# Strand pairing and side-chain packing at the surface of a Wzt C-terminal domain

An exposed leucine marks the binding site on the target, a Wzt C-terminal domain-containing protein from a marine sediment metagenome. A 73-residue minibinder covers this leucine and pairs its first strand with a nearby target strand.

Target sequence: MTFETGPYLKMACFCERVLREVDGVATVVRVIDRLTHTESKPDAPPEMPPVTYEMKLVIMLIPGEARGRHDLKIERELPSGIRDKPLGLTVQLEGGNRGANIVMDTKMTFPLEGLYWFNVYLDDVLLTKIPFQVLYQRISIPGVAPGAAP

Starting binder: SKTILVWTWTQKIGGKTLTVTLTQEIDDDDPDDVTYIVTVTDADGRSATFVYKEDDDTGKVRLLSKTFKDDDN

The predicted pose of the binder on its target:
Amino acid sequence: MTFETGPYLKMACFCERVLREVDGVATVVRVIDRLTHTESKPDAPPEMPPVTYEMKLVIMLIPGEARGRHDLKIERELPSGIRDKPLGLTVQLEGGNRGANIVMDTKMTFPLEGLYWFNVYLDDVLLTKIPFQVLYQRISIPGVAPGAAP
Amino acid sequence: SKTILVWTWTQKIGGKTLTVTLTQEIDDDDPDDVTYIVTVTDADGRSATFVYKEDDDTGKVRLLSKTFKDDDN
Repeated sequence: MTFETGPYLKMACFCERVLREVDGVATVVRVIDRLTHTESKPDAPPEMPPVTYEMKLVIMLIPGEARGRHDLKIERELPSGIRDKPLGLTVQLEGGNRGANIVMDTKMTFPLEGLYWFNVYLDDVLLTKIPFQVLYQRISIPGVAPGAAP
Repeated sequence: SKTILVWTWTQKIGGKTLTVTLTQEIDDDDPDDVTYIVTVTDADGRSATFVYKEDDDTGKVRLLSKTFKDDDN
């Protein structure tokens, strides 16, 4: 509840890769806050088809005085305002400033273009809202596109 | 077609590291119709997979299947 007792959110983001260094320190490689889906075919639909994308989710907590089992929830909010059923998992907090790091591999279908929110709760308290922008782009010049080959 | 959300993380239980994969398969025609697929894998490659649905009104869990894989035959 109060700032001084914790737990605190240290960071929460999507990224391409997390490296675990030999000394256990994490390196977060390429923080991601958007996805552009590009269709280069002449018959590309006017609305984005559902797309599936893989990325990592990193959530780092500082326990403060929090100990024992706590409930972490992640709730995706679509651009339409629809909220998916949240992912819930139990995290173990050991108190102090010993970080509790959650690194998840994700694979998600994005059915709509627009702004998504990933709402992160600990024990039903909102810690943060992670924005993720999905953009749909159609290339009108057949055979000549910014990324014409994969 | 179905919307999927797949989440994979590790947990340490009793000194053992387990990999947990949870898949949410959301029916495109009914967003409240979600099938959950949970696979727990240990360091030796042995795994258990559970498929279930949750009733929206009661919160009751209905287990549809349970499958075990033993990698050290």

All structures and binding effects described here are computed predictions, not measurements. Each trial makes swaps in the binder and is compared with the parent sequence, the best design up to that point.

## The first two strands and the face around Leu87

Trial 1 swaps Thr3 to Val and Trp7 to Phe in strand 1, and Glu54 to Gln in strand 4. Thr3 rests on target Thr109, Glu54 grazes Lys85, and Trp7 spans Ile74, Leu87, Met104, Thr106 and Met108. Predicted affinity falls sharply, and no reliable complex emerges. A phenyl ring may be too small to replace the indole, although its effect cannot be separated from the other swaps.

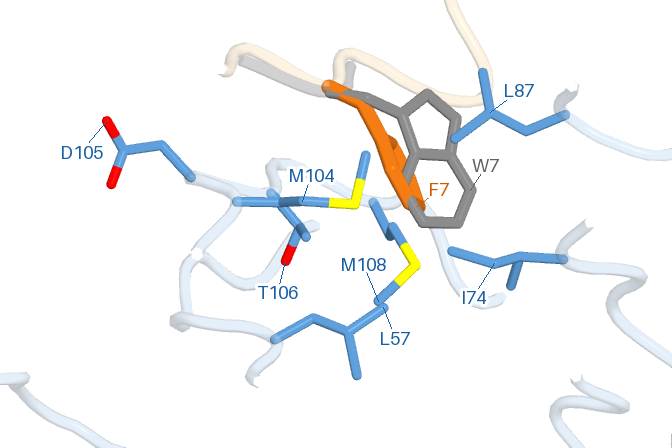
Trp7 to Phe, with the old side chain in gray, the new one in orange, and target residues including Ile74, Leu87 and Met108 in blue. Only one of the repeated predictions is pictured each time, with dashes for its possible hydrogen bonds; some don't hold up in repeat predictions, and the text doesn't count them.

Trial 2 changes Leu18 to Tyr and Leu22 to Ile in strand 2. Leu18 has no lasting contact with the target, while Leu22 lies against its Leu87. The variant ranks higher and becomes the parent sequence. Tyr18 stays off the interface and Ile22 still meets Leu87, which binder Trp9 now leaves. These contacts do not explain the gain; possibly the new residues, both good strand formers, steady the binder's sheet.

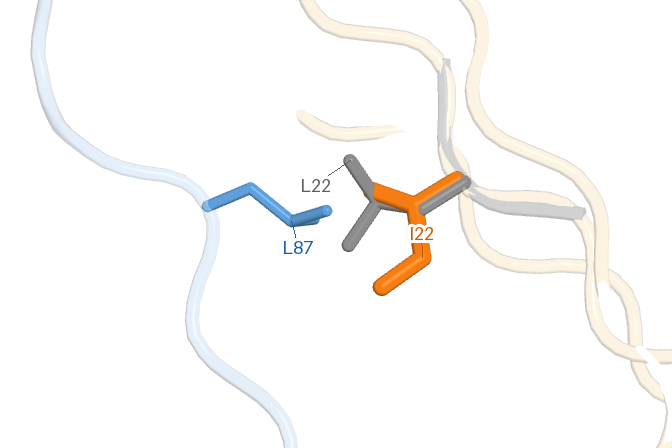
Leu22 to Ile beside target Leu87.

Trial 3 combines Ile22 to Pro and Ile26 to Val in strand 2 with Val34 to Ile in strand 3. The old residues touch target Leu87, Asp84 and Lys85, respectively. The set is predicted to diminish binding greatly, and the binder's placement becomes uncertain. Proline is the likeliest cause, since it lacks the amide hydrogen used in strand pairing.

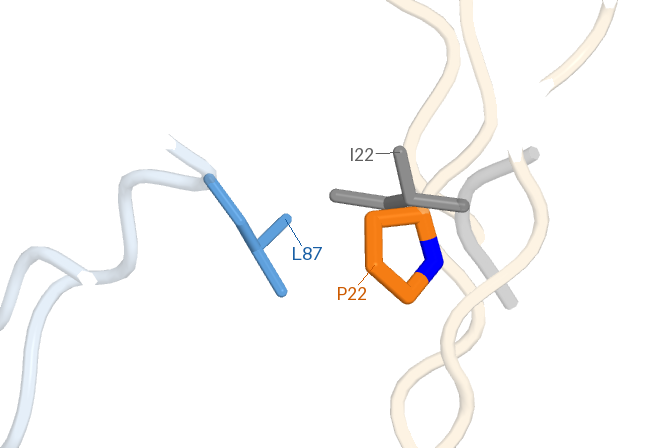
Ile22 to Pro beside target Leu87.

In trial 4, Leu5 to Pro alters a strand 1 residue lying on target Arg76 and Met108, and Pro31 to Phe alters a loop residue on Ile82. The design ranks far lower, with no dependable binding mode. Pro5 probably distorts the pairing strand, though the bulkier loop may contribute.

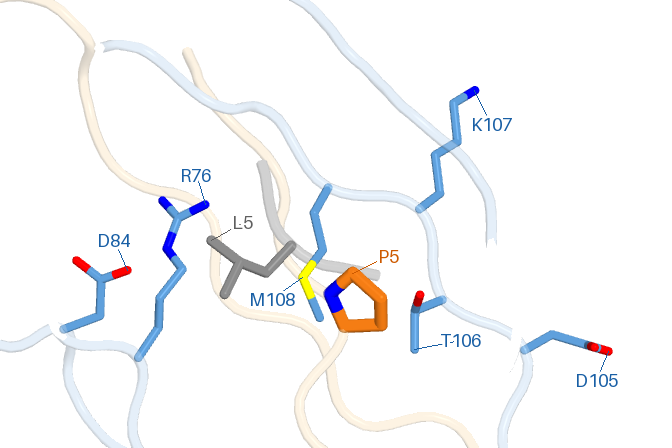
Leu5 to Pro, superimposed on the parent's pose, near target Arg76, Asp84 and Asp105 through Met108.

Trial 5 swaps Ile4 to Leu, Leu5 to Met and Ile22 to Leu. The Ile4 backbone hydrogen-bonds to target Thr109, Leu5 meets Arg76 and Met108, and Ile22 meets Leu87. Predicted affinity falls. All these contacts survive, and Met5 also reaches Asp84, so the cost may lie in methionine's flexibility or in losing β-branched side chains that favor a strand.

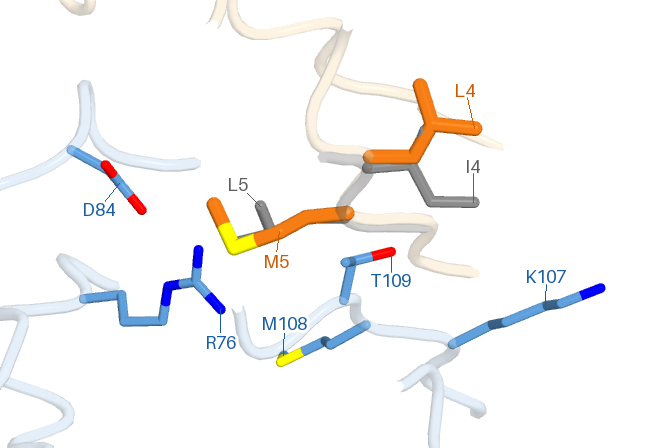
Leu5 to Met and Ile4 to Leu, with target Arg76, Asp84 and Lys107 through Thr109.

## The charged rim and the paired strand

Trial 6 changes Ile26 to Leu, against target Asp84, and Glu54 to Arg, just within reach of Lys85. The pair is predicted to diminish binding severely. Leu26 keeps its contact, while Arg54 presses a positive charge close to Lys85. Repulsion is a plausible cause, even though binder Asp32 gains a salt bridge to that lysine.

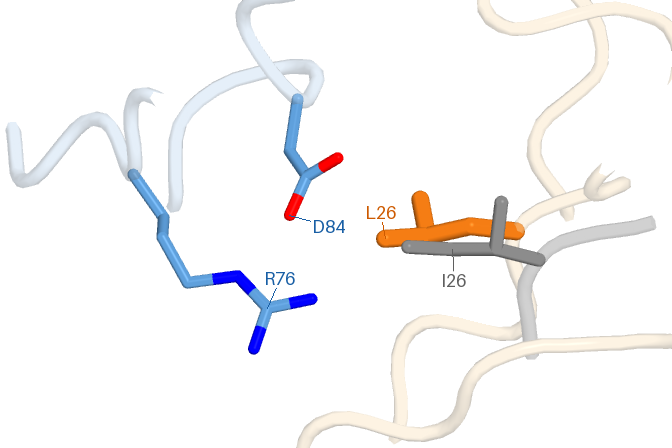
Ile26 to Leu near target Arg76 and Asp84.

Trial 7 brings together Thr3 to His, Val6 to Glu and Val61 to Leu. Thr3 touches target Thr109, Val6 lies against Lys107 and pairs with its backbone, and Val61 in strand 5 has no stable target contact. Predicted affinity rises, making this the new parent sequence. His3 reaches target Pro50 and Pro111 as well as Thr109, Glu6 keeps the valine's contacts, and binder Ile4 now leans on Lys107. Leu61 remains off the interface. The histidine ring may help by extending the packed surface.

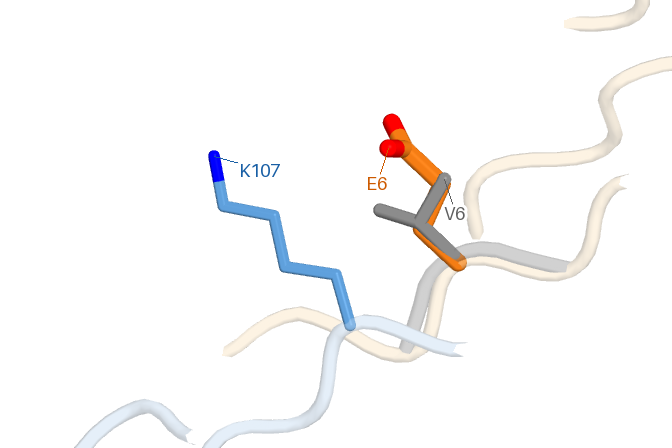
Val6 to Glu beside target Lys107.

Trial 8 swaps Ile22 to Val, on target Leu87, and Asp32 to Gly, in a loop that brushes Lys85. Predicted affinity is essentially unchanged, and the parent sequence stays. Both contacts persist, suggesting that a smaller β-branched residue suffices at position 22.

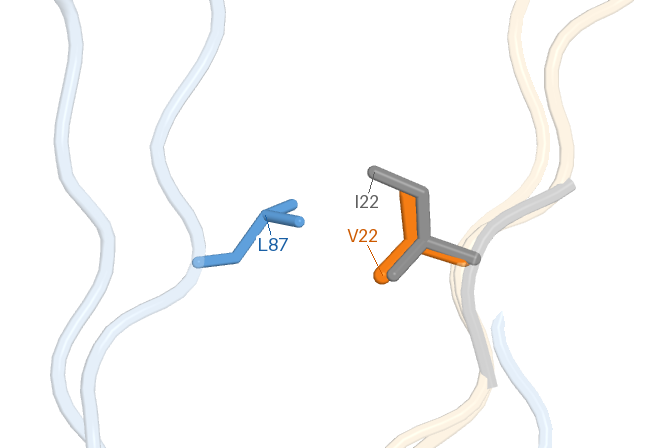
Ile22 to Val beside target Leu87.

## The hydrophobic patch around Met108

Trial 9 changes Leu5 to Trp and Trp7 to Leu. In the parent sequence, Leu5 touches target Arg76, Asp84 and Met108, while Trp7 covers the adjoining patch around Ile74 and Leu87. The variant ranks far lower. Trp5 turns toward target Ile74, Leu87, Thr106, Met108 and Phe118, Leu7 gives up Ile74 and Met108, and binder Ile22 loses Leu87. An indole delivered from position 5 apparently cannot reproduce the original fit.

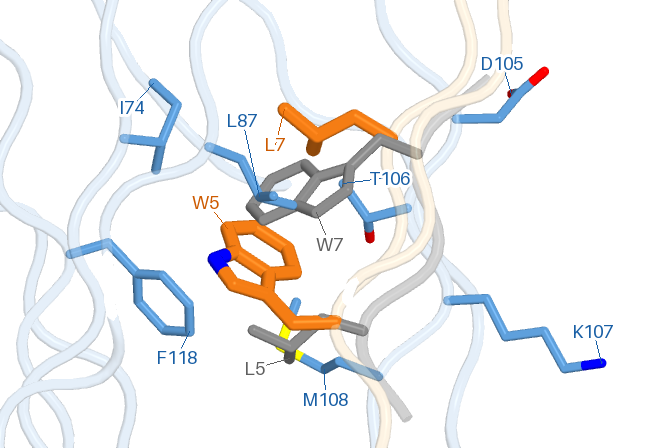
Trp7 to Leu and Leu5 to Trp among target Ile74, Leu87, Met108 and Phe118.

Trial 10 pairs Trp7 to Leu, on the same patch, with His3 to Ser, on target Pro50, Thr109 and Pro111. Predicted affinity falls steeply. Ser3 only skims Thr109, and Leu7 retains just Leu87 and Thr106. Binder Leu5 leaves Arg76 and Asp84 for Leu87, which binder Gln24 and Tyr36 also reach. This repacking seems unable to replace the surface the two rings covered.

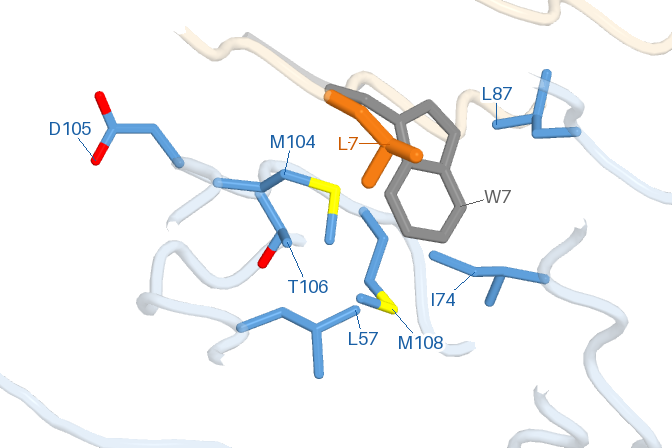
Trp7 to Leu among target Ile74, Leu87, Met104, Thr106 and Met108.

Trial 11 swaps Ile4 to Phe, Leu5 to Ala and Ile22 to Leu. Ile4 engages target Lys107 and Thr109, Leu5 sits among Arg76, Asp84 and Met108, and Ile22 touches Leu87. The combination is predicted to diminish binding. Phe4 adds packing on Thr109 but loses a hydrogen bond to it, Ala5 reaches only Met108, and Leu22 stays on Leu87. Space left unfilled by alanine may account for part of the loss.

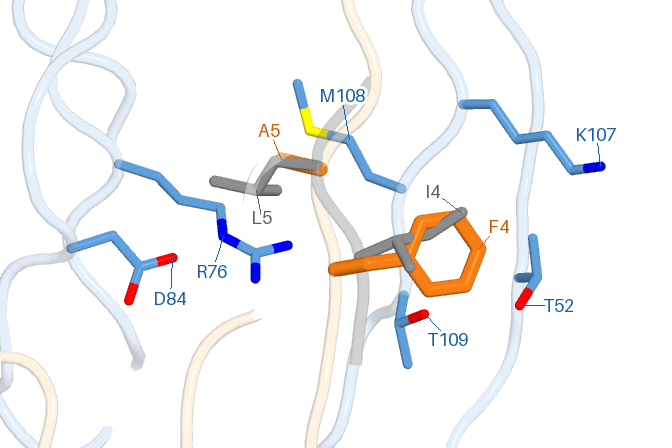
Ile4 to Phe and Leu5 to Ala, with target Thr52, Arg76, Asp84 and Lys107 through Thr109.

In trial 12, Leu5 to Ser at that same site accompanies Tyr36 to Val and Glu54 to Lys. Tyr36 in strand 3 grazes target Lys85, with which Glu54 forms a salt bridge in this parent sequence. The design ranks much lower. Ser5 scarcely reaches Lys107 and Met108, and neither Val36 nor Lys54 holds a target contact. Lost nonpolar packing and the charge reversal probably compound each other.

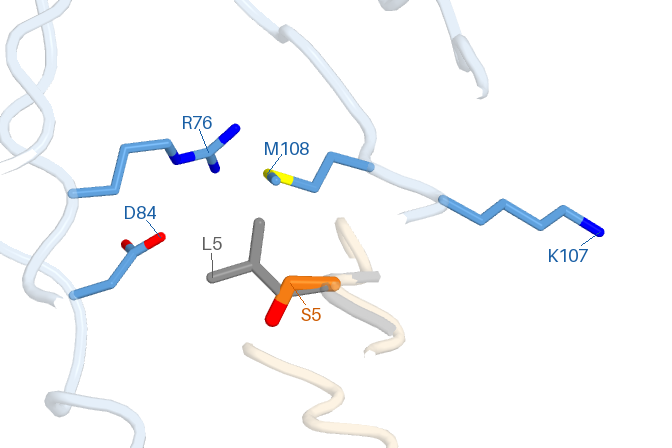
Leu5 to Ser near target Arg76, Asp84, Lys107 and Met108.

## The surroundings of Lys85 and Lys107

Trial 13 swaps Val34 to Ala and Tyr36 to Phe, both strand 3 residues in light contact with target Lys85. Predicted affinity falls. Ala34 loses touch with the target, yet Phe36 and Glu54 settle against Lys85, and Trp7 gains target Phe118. The contacts offer no clear explanation, although alanine may weaken the binder's sheet.

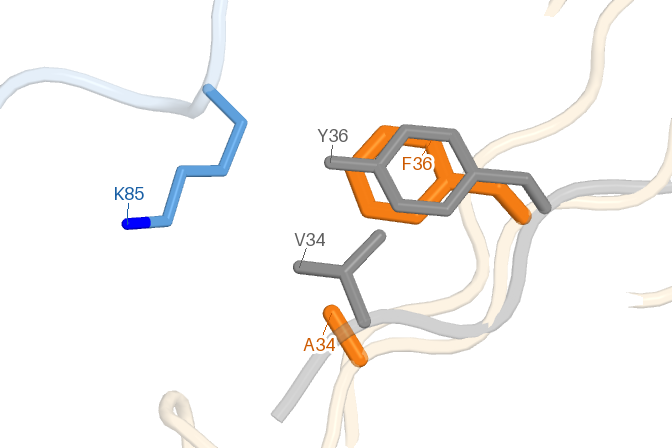
Tyr36 to Phe and Val34 to Ala around target Lys85.

Trial 14 makes the swaps Leu5 to Ile, Ile22 to Leu and Gln24 to Leu. Leu5 meets target Arg76, Asp84 and Met108, Ile22 meets Leu87, and Gln24 in strand 2 hydrogen-bonds to the Lys85 backbone. The variant ranks lower. Ile5 keeps the same partners, Leu22 makes only glancing contact, and Leu24 lies on Lys85 with a side chain that cannot hydrogen-bond. The missing bond and looser packing are both plausible costs.

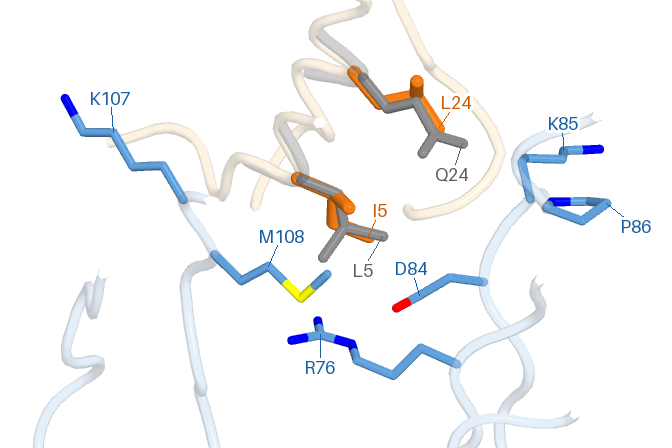
Leu5 to Ile and Gln24 to Leu, with target Arg76, Asp84, Lys85 and Met108.

Trial 15 returns His3 to Thr and Glu6 to Val. His3 covers target Pro50, Thr109 and Pro111, and Glu6 pairs with Lys107. The reversion is predicted to diminish binding. Thr3 loses both prolines, whereas Val6 keeps its contacts with Lys107. Because Leu61 is still present, the gain in trial 7 appears to depend on position 3, position 6 or both.

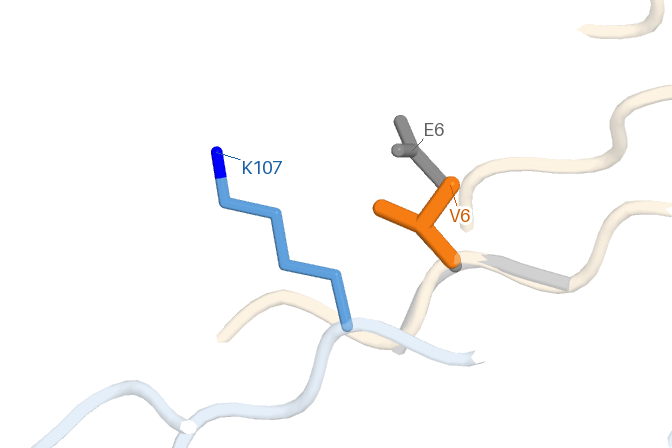
Glu6 to Val beside target Lys107.

Trial 16 swaps Glu6 to Asn, against target Lys107, and Glu54 to Trp, at the salt bridge with Lys85. The design ranks about level with the parent sequence, which is retained. Asn6 preserves the Lys107 contacts and Trp54 lies along Lys85. Binder Trp7 gains target Phe118, while binder Gln11 and Tyr36 hydrogen-bond to the backbones of Thr90 and Pro86, respectively. These additions may offset the lost charges.

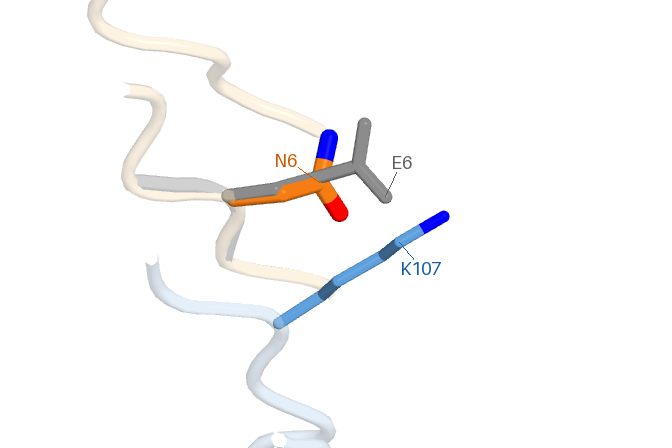
Glu6 to Asn beside target Lys107.

## The interface as a whole

The best design is that of trial 7, which ranks far higher than the start. It carries Leu18 to Tyr and Leu22 to Ile from trial 2, together with Thr3 to His, Val6 to Glu and Val61 to Leu.

Final binder: SKHILEWTWTQKIGGKTYTVTITQEIDDDDPDDVTYIVTVTDADGRSATFVYKEDDDTGKLRLLSKTFKDDDN

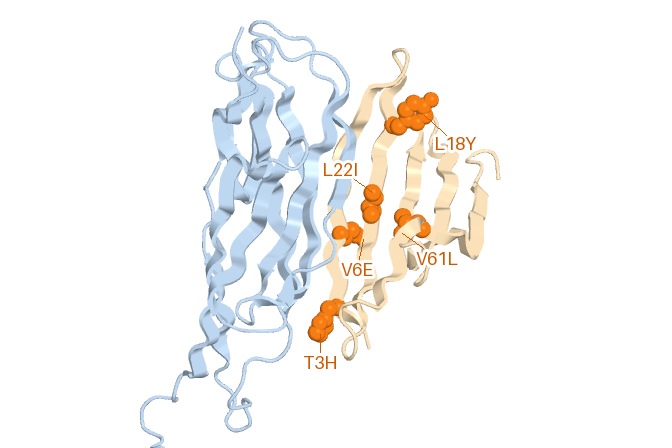
The final complex, with the target in pale blue, the binder in pale orange, and side chains that differ from the start as orange spheres.

The predictions favor a binder whose first strand pairs, through the backbones of positions 4, 6 and 8, with target Thr109, Lys107 and Asp105. The alternating side chains supply most of the packing: histidine at 3 for target Pro50 and Pro111, leucine at 5 for Arg76 and Met108, and tryptophan at 7 for the broad patch around Ile74 and Leu87. Trp9, never varied, covers target Leu89 and Met104.

Beyond that strand, the favored designs have a β-branched residue at 22 on target Leu87 and a glutamine at 24 bonded to the Lys85 backbone. Glutamate at 54 complements that lysine, though tryptophan appears tolerated. Since every trial combines swaps, these individual preferences remain inferences. With that limit, the predictions argue against proline in the interface strands, smaller side chains at 3, 5 or 7, moving the tryptophan from 7 to 5, and a positive charge facing Lys85.